# Nanobody mutations against an HPt domain-containing protein

The starting design is a 125-residue nanobody whose three CDR loops lie across the helices of its target, an HPt domain-containing protein from unclassified Betaproteobacteria.

Target sequence: MNPVQLDRELIDEIKQVERVTGQSNLFSGFVSQLEGSLAEFRPTFSDCVARGDTNGAARAAHTLLGACRQLGARELSDLFAAIEGSAKAGDYAEAQRKFDAGAQLIAQSLEALKRA

Starting nanobody: EVQLVESGGGLVQPGGSLRLSCAASRFTIRYYYMYWVRQAPGKGLEWVSEIDPDDGTTKYPDSVKGRFTISRDNAKNTLYLQMNSLRPEDTAVYYCAARLWLLPGGGGGDGYVYRGQGTLVTVSS

The predicted pose of the binder on its target:
């Protein structure tokens, strides 16, 4: 098992907000949204590419970059930063290859976030 | 404990300027969409500025565009709002606020995950 690195300080920060505000599912709800967005990334990206929507392809990656960074999933945020960079350079095949090559990292990161 | 503490409010004449600060403790502002929002007497919350946590892109509604500037100092963990050319309709309690990163199909809804207690700005002769 290859443990992923999570920024526990950020995760604990969000959980402190839950405690102070009484919002009991803020972190877990966002993790659930991230899981859904990760599952939809490849079809969303492919559709943008097929339509020639360069900005949409890059925005799809950018959205996941930010969400991963906020949840403390630094390795995932680095992955989506690289994907965004390839998309902005017009190298859509490389962007998709990077996403597909990251499948195990994605699965392990989601598992770690759900247990956090 | 987690805190956002706004300061810098006060009484100012129309056409004047104020700079608001929001000091964050145990809350790392560089990872959130950060906002200034305001609530005029008897009104709901109105956002007046947004700063993107990743690239620092700022957004403003037309009512304040060109007059207000949001900024942040990540080293001081502090958010700022520079308000110029103030008008009586800018009178409100101003809050700094944070949202989680918005994802497709889900949302931050209509609320911010955390906001401070506010600082009063009164624009009057």

Numbering is sequential along each chain, with no antibody scheme. In CDR1, T28 and Y32 hydrogen bond to target E13, while D54 in CDR2 forms a salt bridge with target R69. CDR3 gathers L100, W101 and L103 around target F30 and rests Y114 against target V20 and T21.

All structures and binding outcomes here are computed, not measured. Each step mutates the best design so far.

## Step 1: T to R at position 28, R to N at 30, D to L at 54

This variant scores far above the start, and all three mutations carry forward. The pose shifts. Where threonine only hydrogen bonded to target E13, R28 forms salt bridges with the acidic target cluster of D7, E9 and E13. Binder N30 adds a backbone hydrogen bond with target R69, and binder L54 trades a salt bridge for packing across target H62, L65, G66 and R69. Both charge matching and burial plausibly contribute.

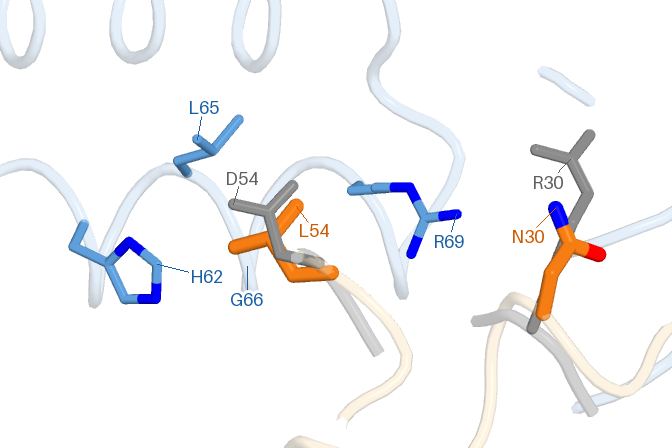
D to L at 54 and R to N at 30, old side chains gray and new orange, with target H62, L65 and R69 in blue. In every panel, a dashed line is a polar contact in that particular model; the discussion ignores those that don't recur across predictions.

## Step 2: L to M at position 102, V to S at 113, Y to M at 114

The modelled interaction gets weaker. Binder M102 keeps target F30 and A67 but loses L71. Binder S113 leaves target V17, and binder M114 no longer reaches target V20. Thinner hydrophobic coverage is a likely cause.

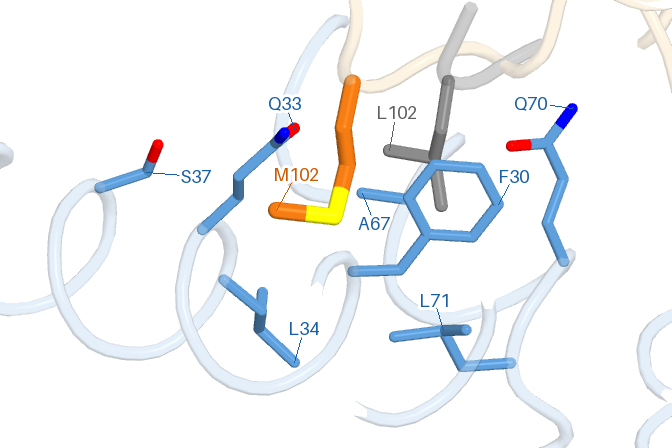
L to M at 102, with target F30, A67 and L71.

## Step 3: G to R at position 111, V to L at 113

This is probably a poorer predicted binder. Arginine, like the glycine before it, finds no lasting partner, and leucine meets target V17 just as valine did. These contacts offer no clear explanation.

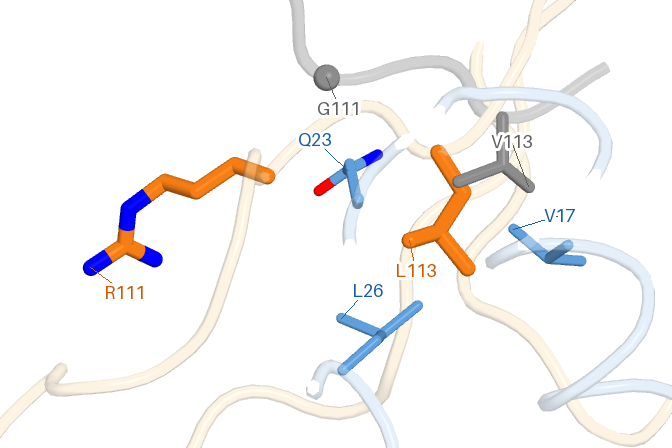
V to L at 113 and G to R at 111, with target V17, Q23 and L26.

## Step 4: F to L at position 27, W to G at 101

The variant scores about level with the best design so far and is not kept. Binder position 27 stays peripheral. Glycine gives up tryptophan's packing against target H62, G66, A67 and Q70, so the large ring may contribute less than its contacts suggest.

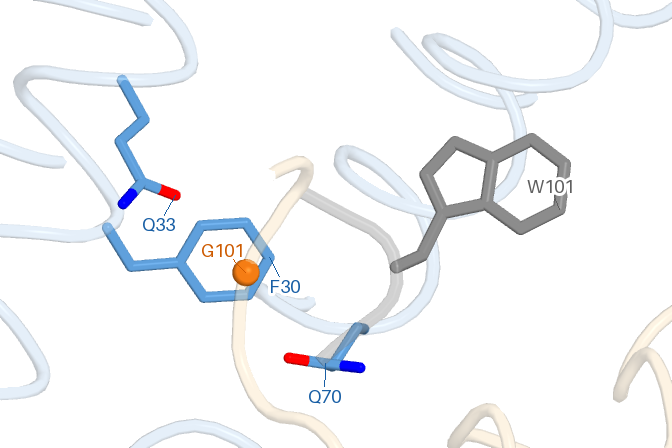
W to G at 101, with target F30, Q33 and Q70 and the old binder overlaid on the new pose.

## Step 5: F to N at position 27, W to H at 101, L to F at 102

These mutations are predicted to weaken binding greatly. Binder N27 stays peripheral and H101 makes no stable contact. Binder F102 sits against target T63 and A67, leaving the F30 and L71 that leucine covered. Since tryptophan was dispensable in step 4, the incoming side chains may be the trouble.

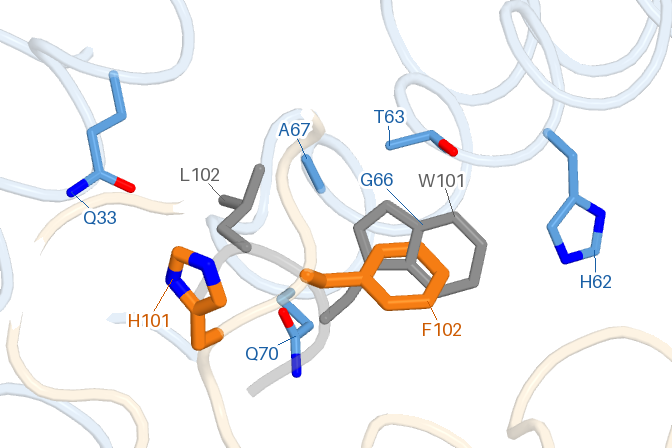
W to H at 101 and L to F at 102, with target T63, A67 and Q70 and the old binder overlaid on the new pose.

## Step 6: Y to N at position 32, Y to R at 114

The result is a far poorer predicted binder, with no reliable placement on the target. Binder Y32 had hydrogen bonded to target E13, and binder Y114 had covered target V17 and V20. A charged side chain may suit those valines badly.

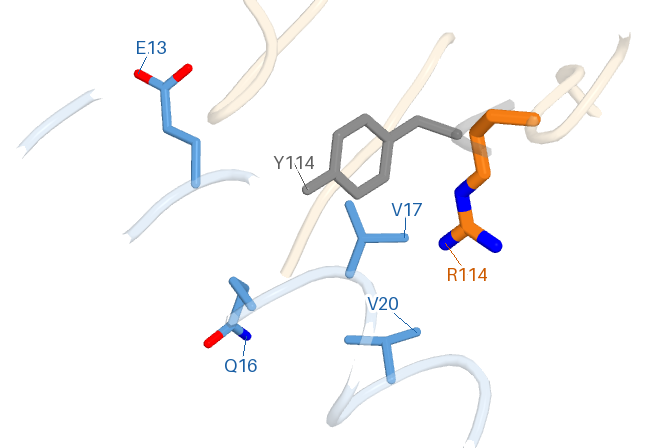
Y to R at 114, with target V17 and V20.

## Step 7: R to K at position 28, P to E at 53

This pair scores below the best design so far. Lysine keeps the positive charge but bridges only to target E9, perhaps because it lacks arginine's broad, forked tip. Binder E53 merely grazes target R69 and Q70, while binder N30 and Y31 lose their contacts with that arginine.

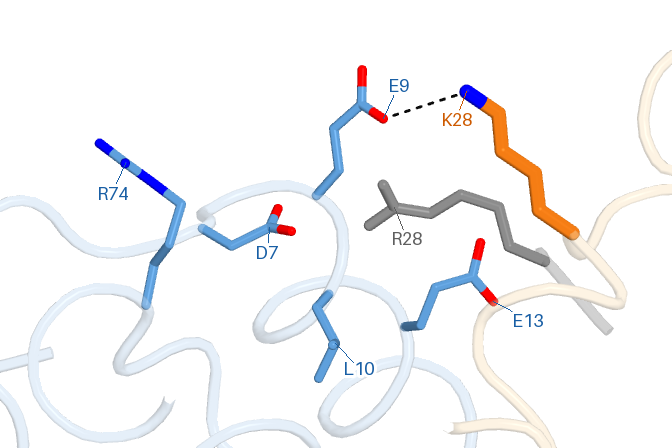
R to K at 28, with target D7, E9 and E13.

## Step 8: R to F at position 28, L to F at 100

Binding is predicted to weaken. Binder F100 adds target I14, V17 and L26 to leucine's contacts, but binder F28 has no hold on the acidic cluster. The extra packing apparently cannot repay the lost salt bridges.

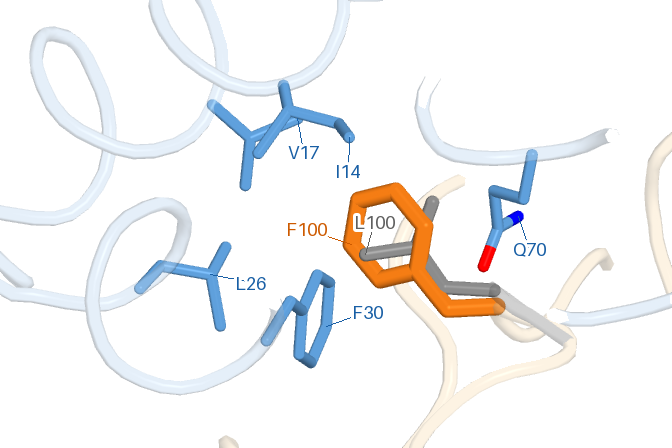
L to F at 100, with target I14, V17, L26 and F30.

## Step 9: Y to D at position 31, W to Q at 101

The modelled interaction gets much weaker, and the pose becomes uncertain. Binder Y31 had lain against target L10 and R69. Aspartate offers little surface for that and brings negative charge toward the acidic cluster, a possible cause that cannot be separated from the change at 101.

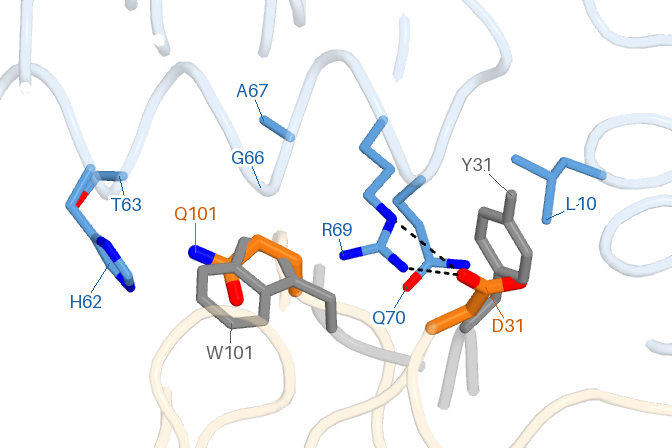
W to Q at 101 and Y to D at 31, with target L10, R69 and Q70.

## Step 10: Y to F at position 32, L to N at 54

The variant scores far below the best design so far. Lacking the hydroxyl, binder F32 loses the hydrogen bond to target E13 and settles against target L10, I14 and Q70. Binder N54 hydrogen bonds to target R69 but retains packing only with L65. Either loss could matter.

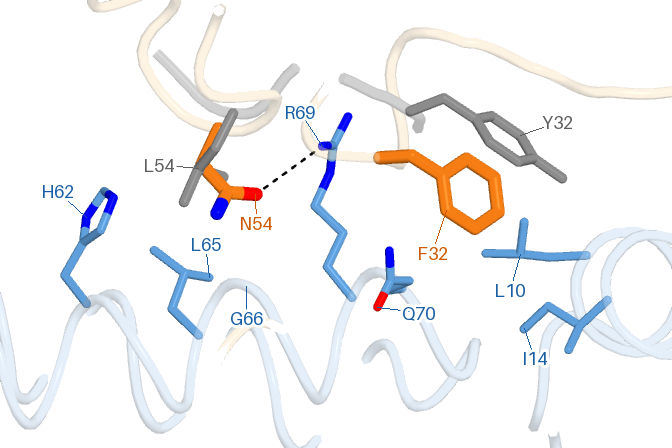
L to N at 54 and Y to F at 32, with target L10, I14, L65 and R69.

## Step 11: R to I at position 28, L to K at 102

Predicted binding weakens sharply, and no dependable pose emerges. Isoleucine cannot make arginine's salt bridges, and lysine puts a charge where leucine met the nonpolar target residues F30, A67 and L71. Both look like chemical mismatches.

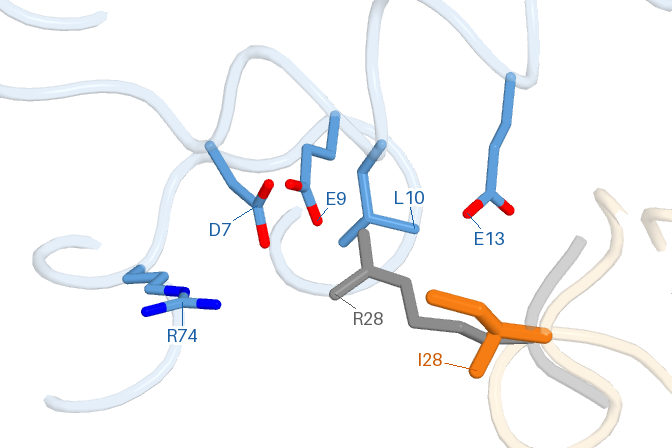
R to I at 28, overlaid on the earlier pose, with target D7, E9 and E13.

## Step 12: R to T at position 28, W to G at 101, L to I at 102

This makes a poorer predicted binder. Threonine hydrogen bonds to target E13 without the salt bridges, a plausible cost. Glycine only skims the surface, and isoleucine exchanges target F30 and L71 for the more polar Q33 and T63.

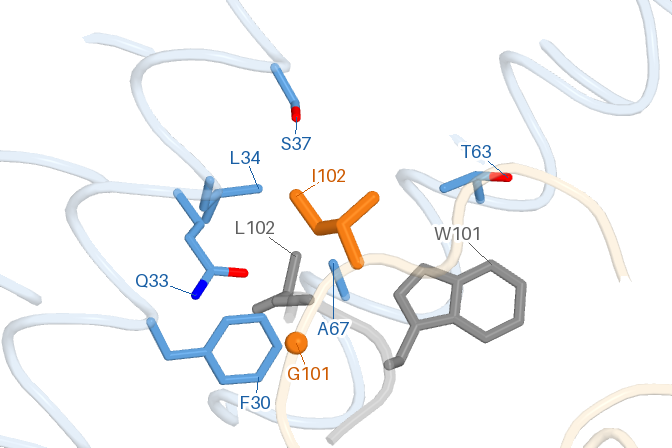
L to I at 102 and W to G at 101, with target Q33, T63 and A67 and the old binder overlaid on the new pose.

## Step 13: L to T at position 54, L to V at 100

The modelled interaction weakens. Of leucine's partners, binder T54 keeps only target L65. Binder V100 holds target F30 but swaps Q70 for L26. The shorter, beta-branched side chains may fill these sites less well.

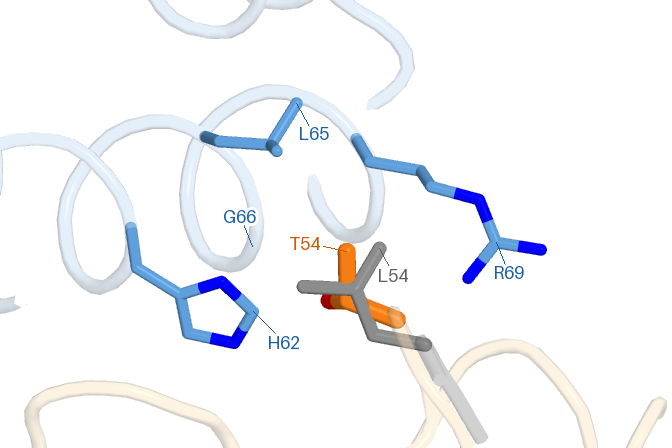
L to T at 54, with target H62, L65 and R69.

## Step 14: Y to H at position 32, L to Y at 102, Y to H at 114

Together these score below the best design so far. In a shifted pose, binder H32 hydrogen bonds to target Q70 instead of E13. Binder Y102 leaves target F30 and L71, and binder H114 only brushes target V17 and T21. Poorer cover of nonpolar surface may contribute.

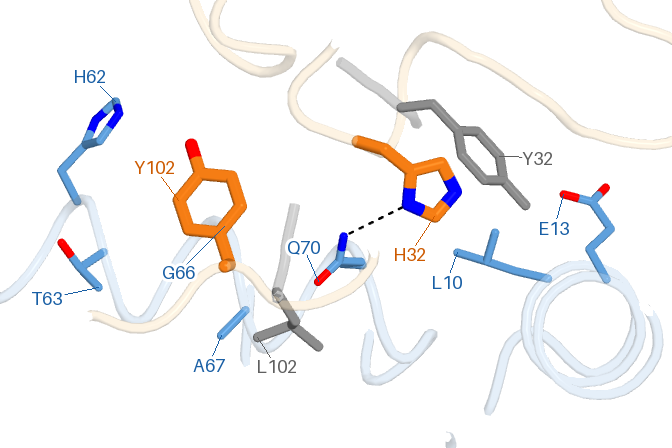
L to Y at 102 and Y to H at 32, with target E13, T63, A67 and Q70.

## Step 15: R to T at position 28, N to S at 30, L to Y at 54

A much poorer predicted binder results. The salt bridges to the acidic cluster vanish, and serine loses the backbone hydrogen bond with target R69. Tyrosine, though larger than leucine, reaches only target H62 and L65, suggesting that bulk alone is insufficient there.

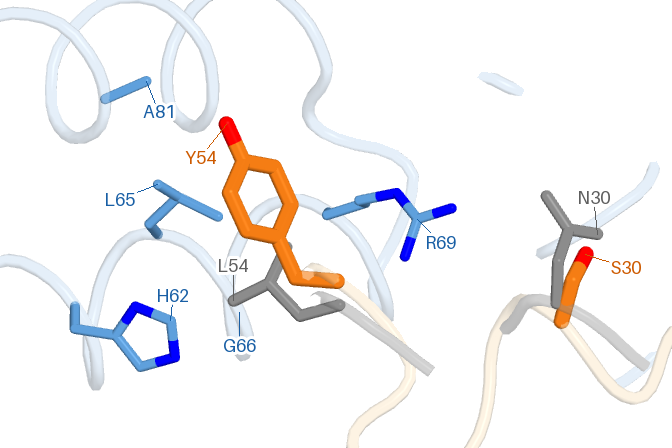
L to Y at 54 and N to S at 30, with target H62, L65 and R69.

## Step 16: R to T at position 28, L to D at 54

Restoring these starting residues is predicted to weaken binding greatly. Aspartate regains its salt bridge with target R69 but leaves L65 and G66, and threonine reaches only target E13. Binder N30 remains, so the gain in step 1 appears to depend on R28, L54 or both.

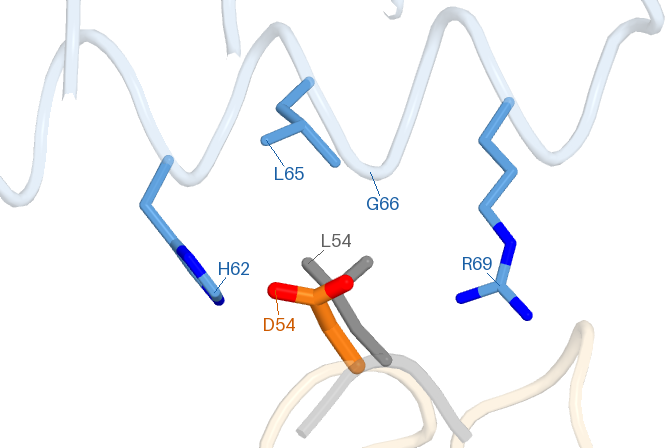
L to D at 54, with target H62, L65, G66 and R69.

## Step 17: W to G at position 101, V to L at 113

The modelled interaction gets stronger, and both mutations carry forward. Glycine sheds the ring's packing but keeps the backbone hydrogen bond to target Q70. Leucine loses valine's contact with target V17, which binder F27 now meets, and binder Y32 gains packing against target Q70.

Removing the ring may let the loops settle more favorably. However, neither mutation gave a gain in its earlier combinations, and the contacts do not explain why this pairing does.

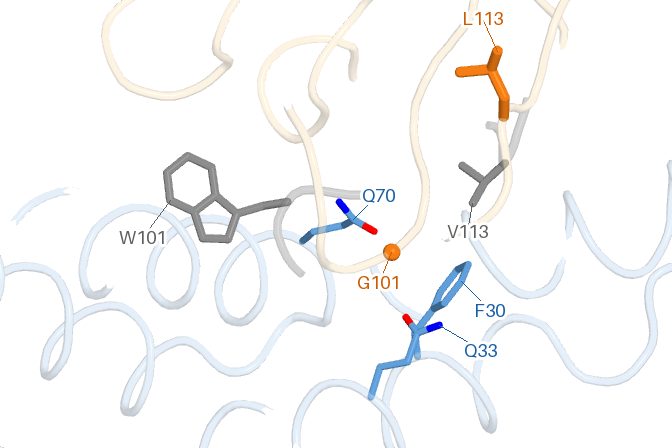
W to G at 101 and V to L at 113, with target F30, Q33 and Q70 and the old binder overlaid on the new pose.

## Step 18: Y to W at position 31, Y to H at 32, Y to L at 112

This variant scores below the step 17 design. Tryptophan preserves the contacts with target L10 and R69, but histidine again hydrogen bonds to target Q70 instead of E13. Binder Y112 had spread over target V17, T21, Q23 and L26, whereas leucine hardly reaches the surface. Both losses may contribute.

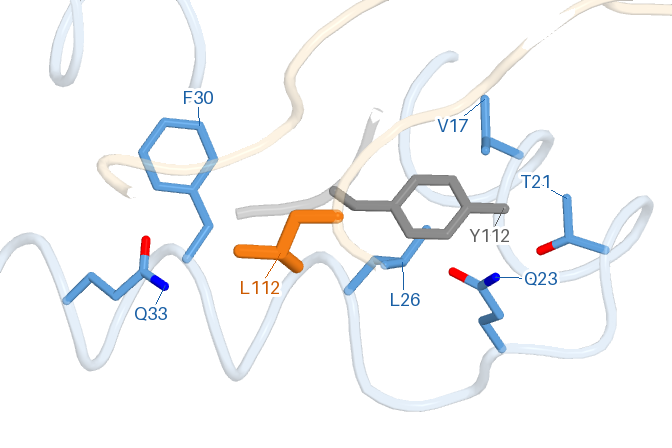
Y to L at 112, with target V17, T21, Q23 and L26.

## The final design and what this target favors

The overall best comes from step 17 and scores far above the start, with a confidently predicted interface. Its new residues are R28, N30, L54, G101 and L113.

Final nanobody: EVQLVESGGGLVQPGGSLRLSCAASRFRINYYYMYWVRQAPGKGLEWVSEIDPLDGTTKYPDSVKGRFTISRDNAKNTLYLQMNSLRPEDTAVYYCAARLGLLPGGGGGDGYLYRGQGTLVTVSS

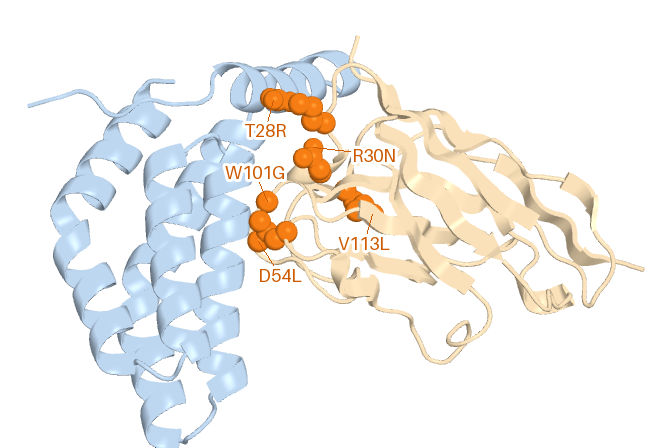
The final complex, with the target pale blue, the binder pale orange and mutated side chains as orange spheres.

Because mutations always came in groups, preferences at single positions are inferences. The predictions favor arginine at binder position 28, facing target E9 and E13, and leucine at 54, against target H62, L65 and R69. They also favor tyrosines at 31 and 32, one covering target L10 and R69 and the other hydrogen bonding to target E13.

In CDR3, they favor leucines at 100 and 102 for the nonpolar surface around target F30 and A67, and tyrosines at 112 and 114 over target V17 and T21. Binder position 101 can be as small as glycine, with its backbone bonded to target Q70.

Designs score lower when they replace binder R28, even with lysine, put polar residues at 54, or give up Y32. Charges facing the target's nonpolar patches also look best avoided.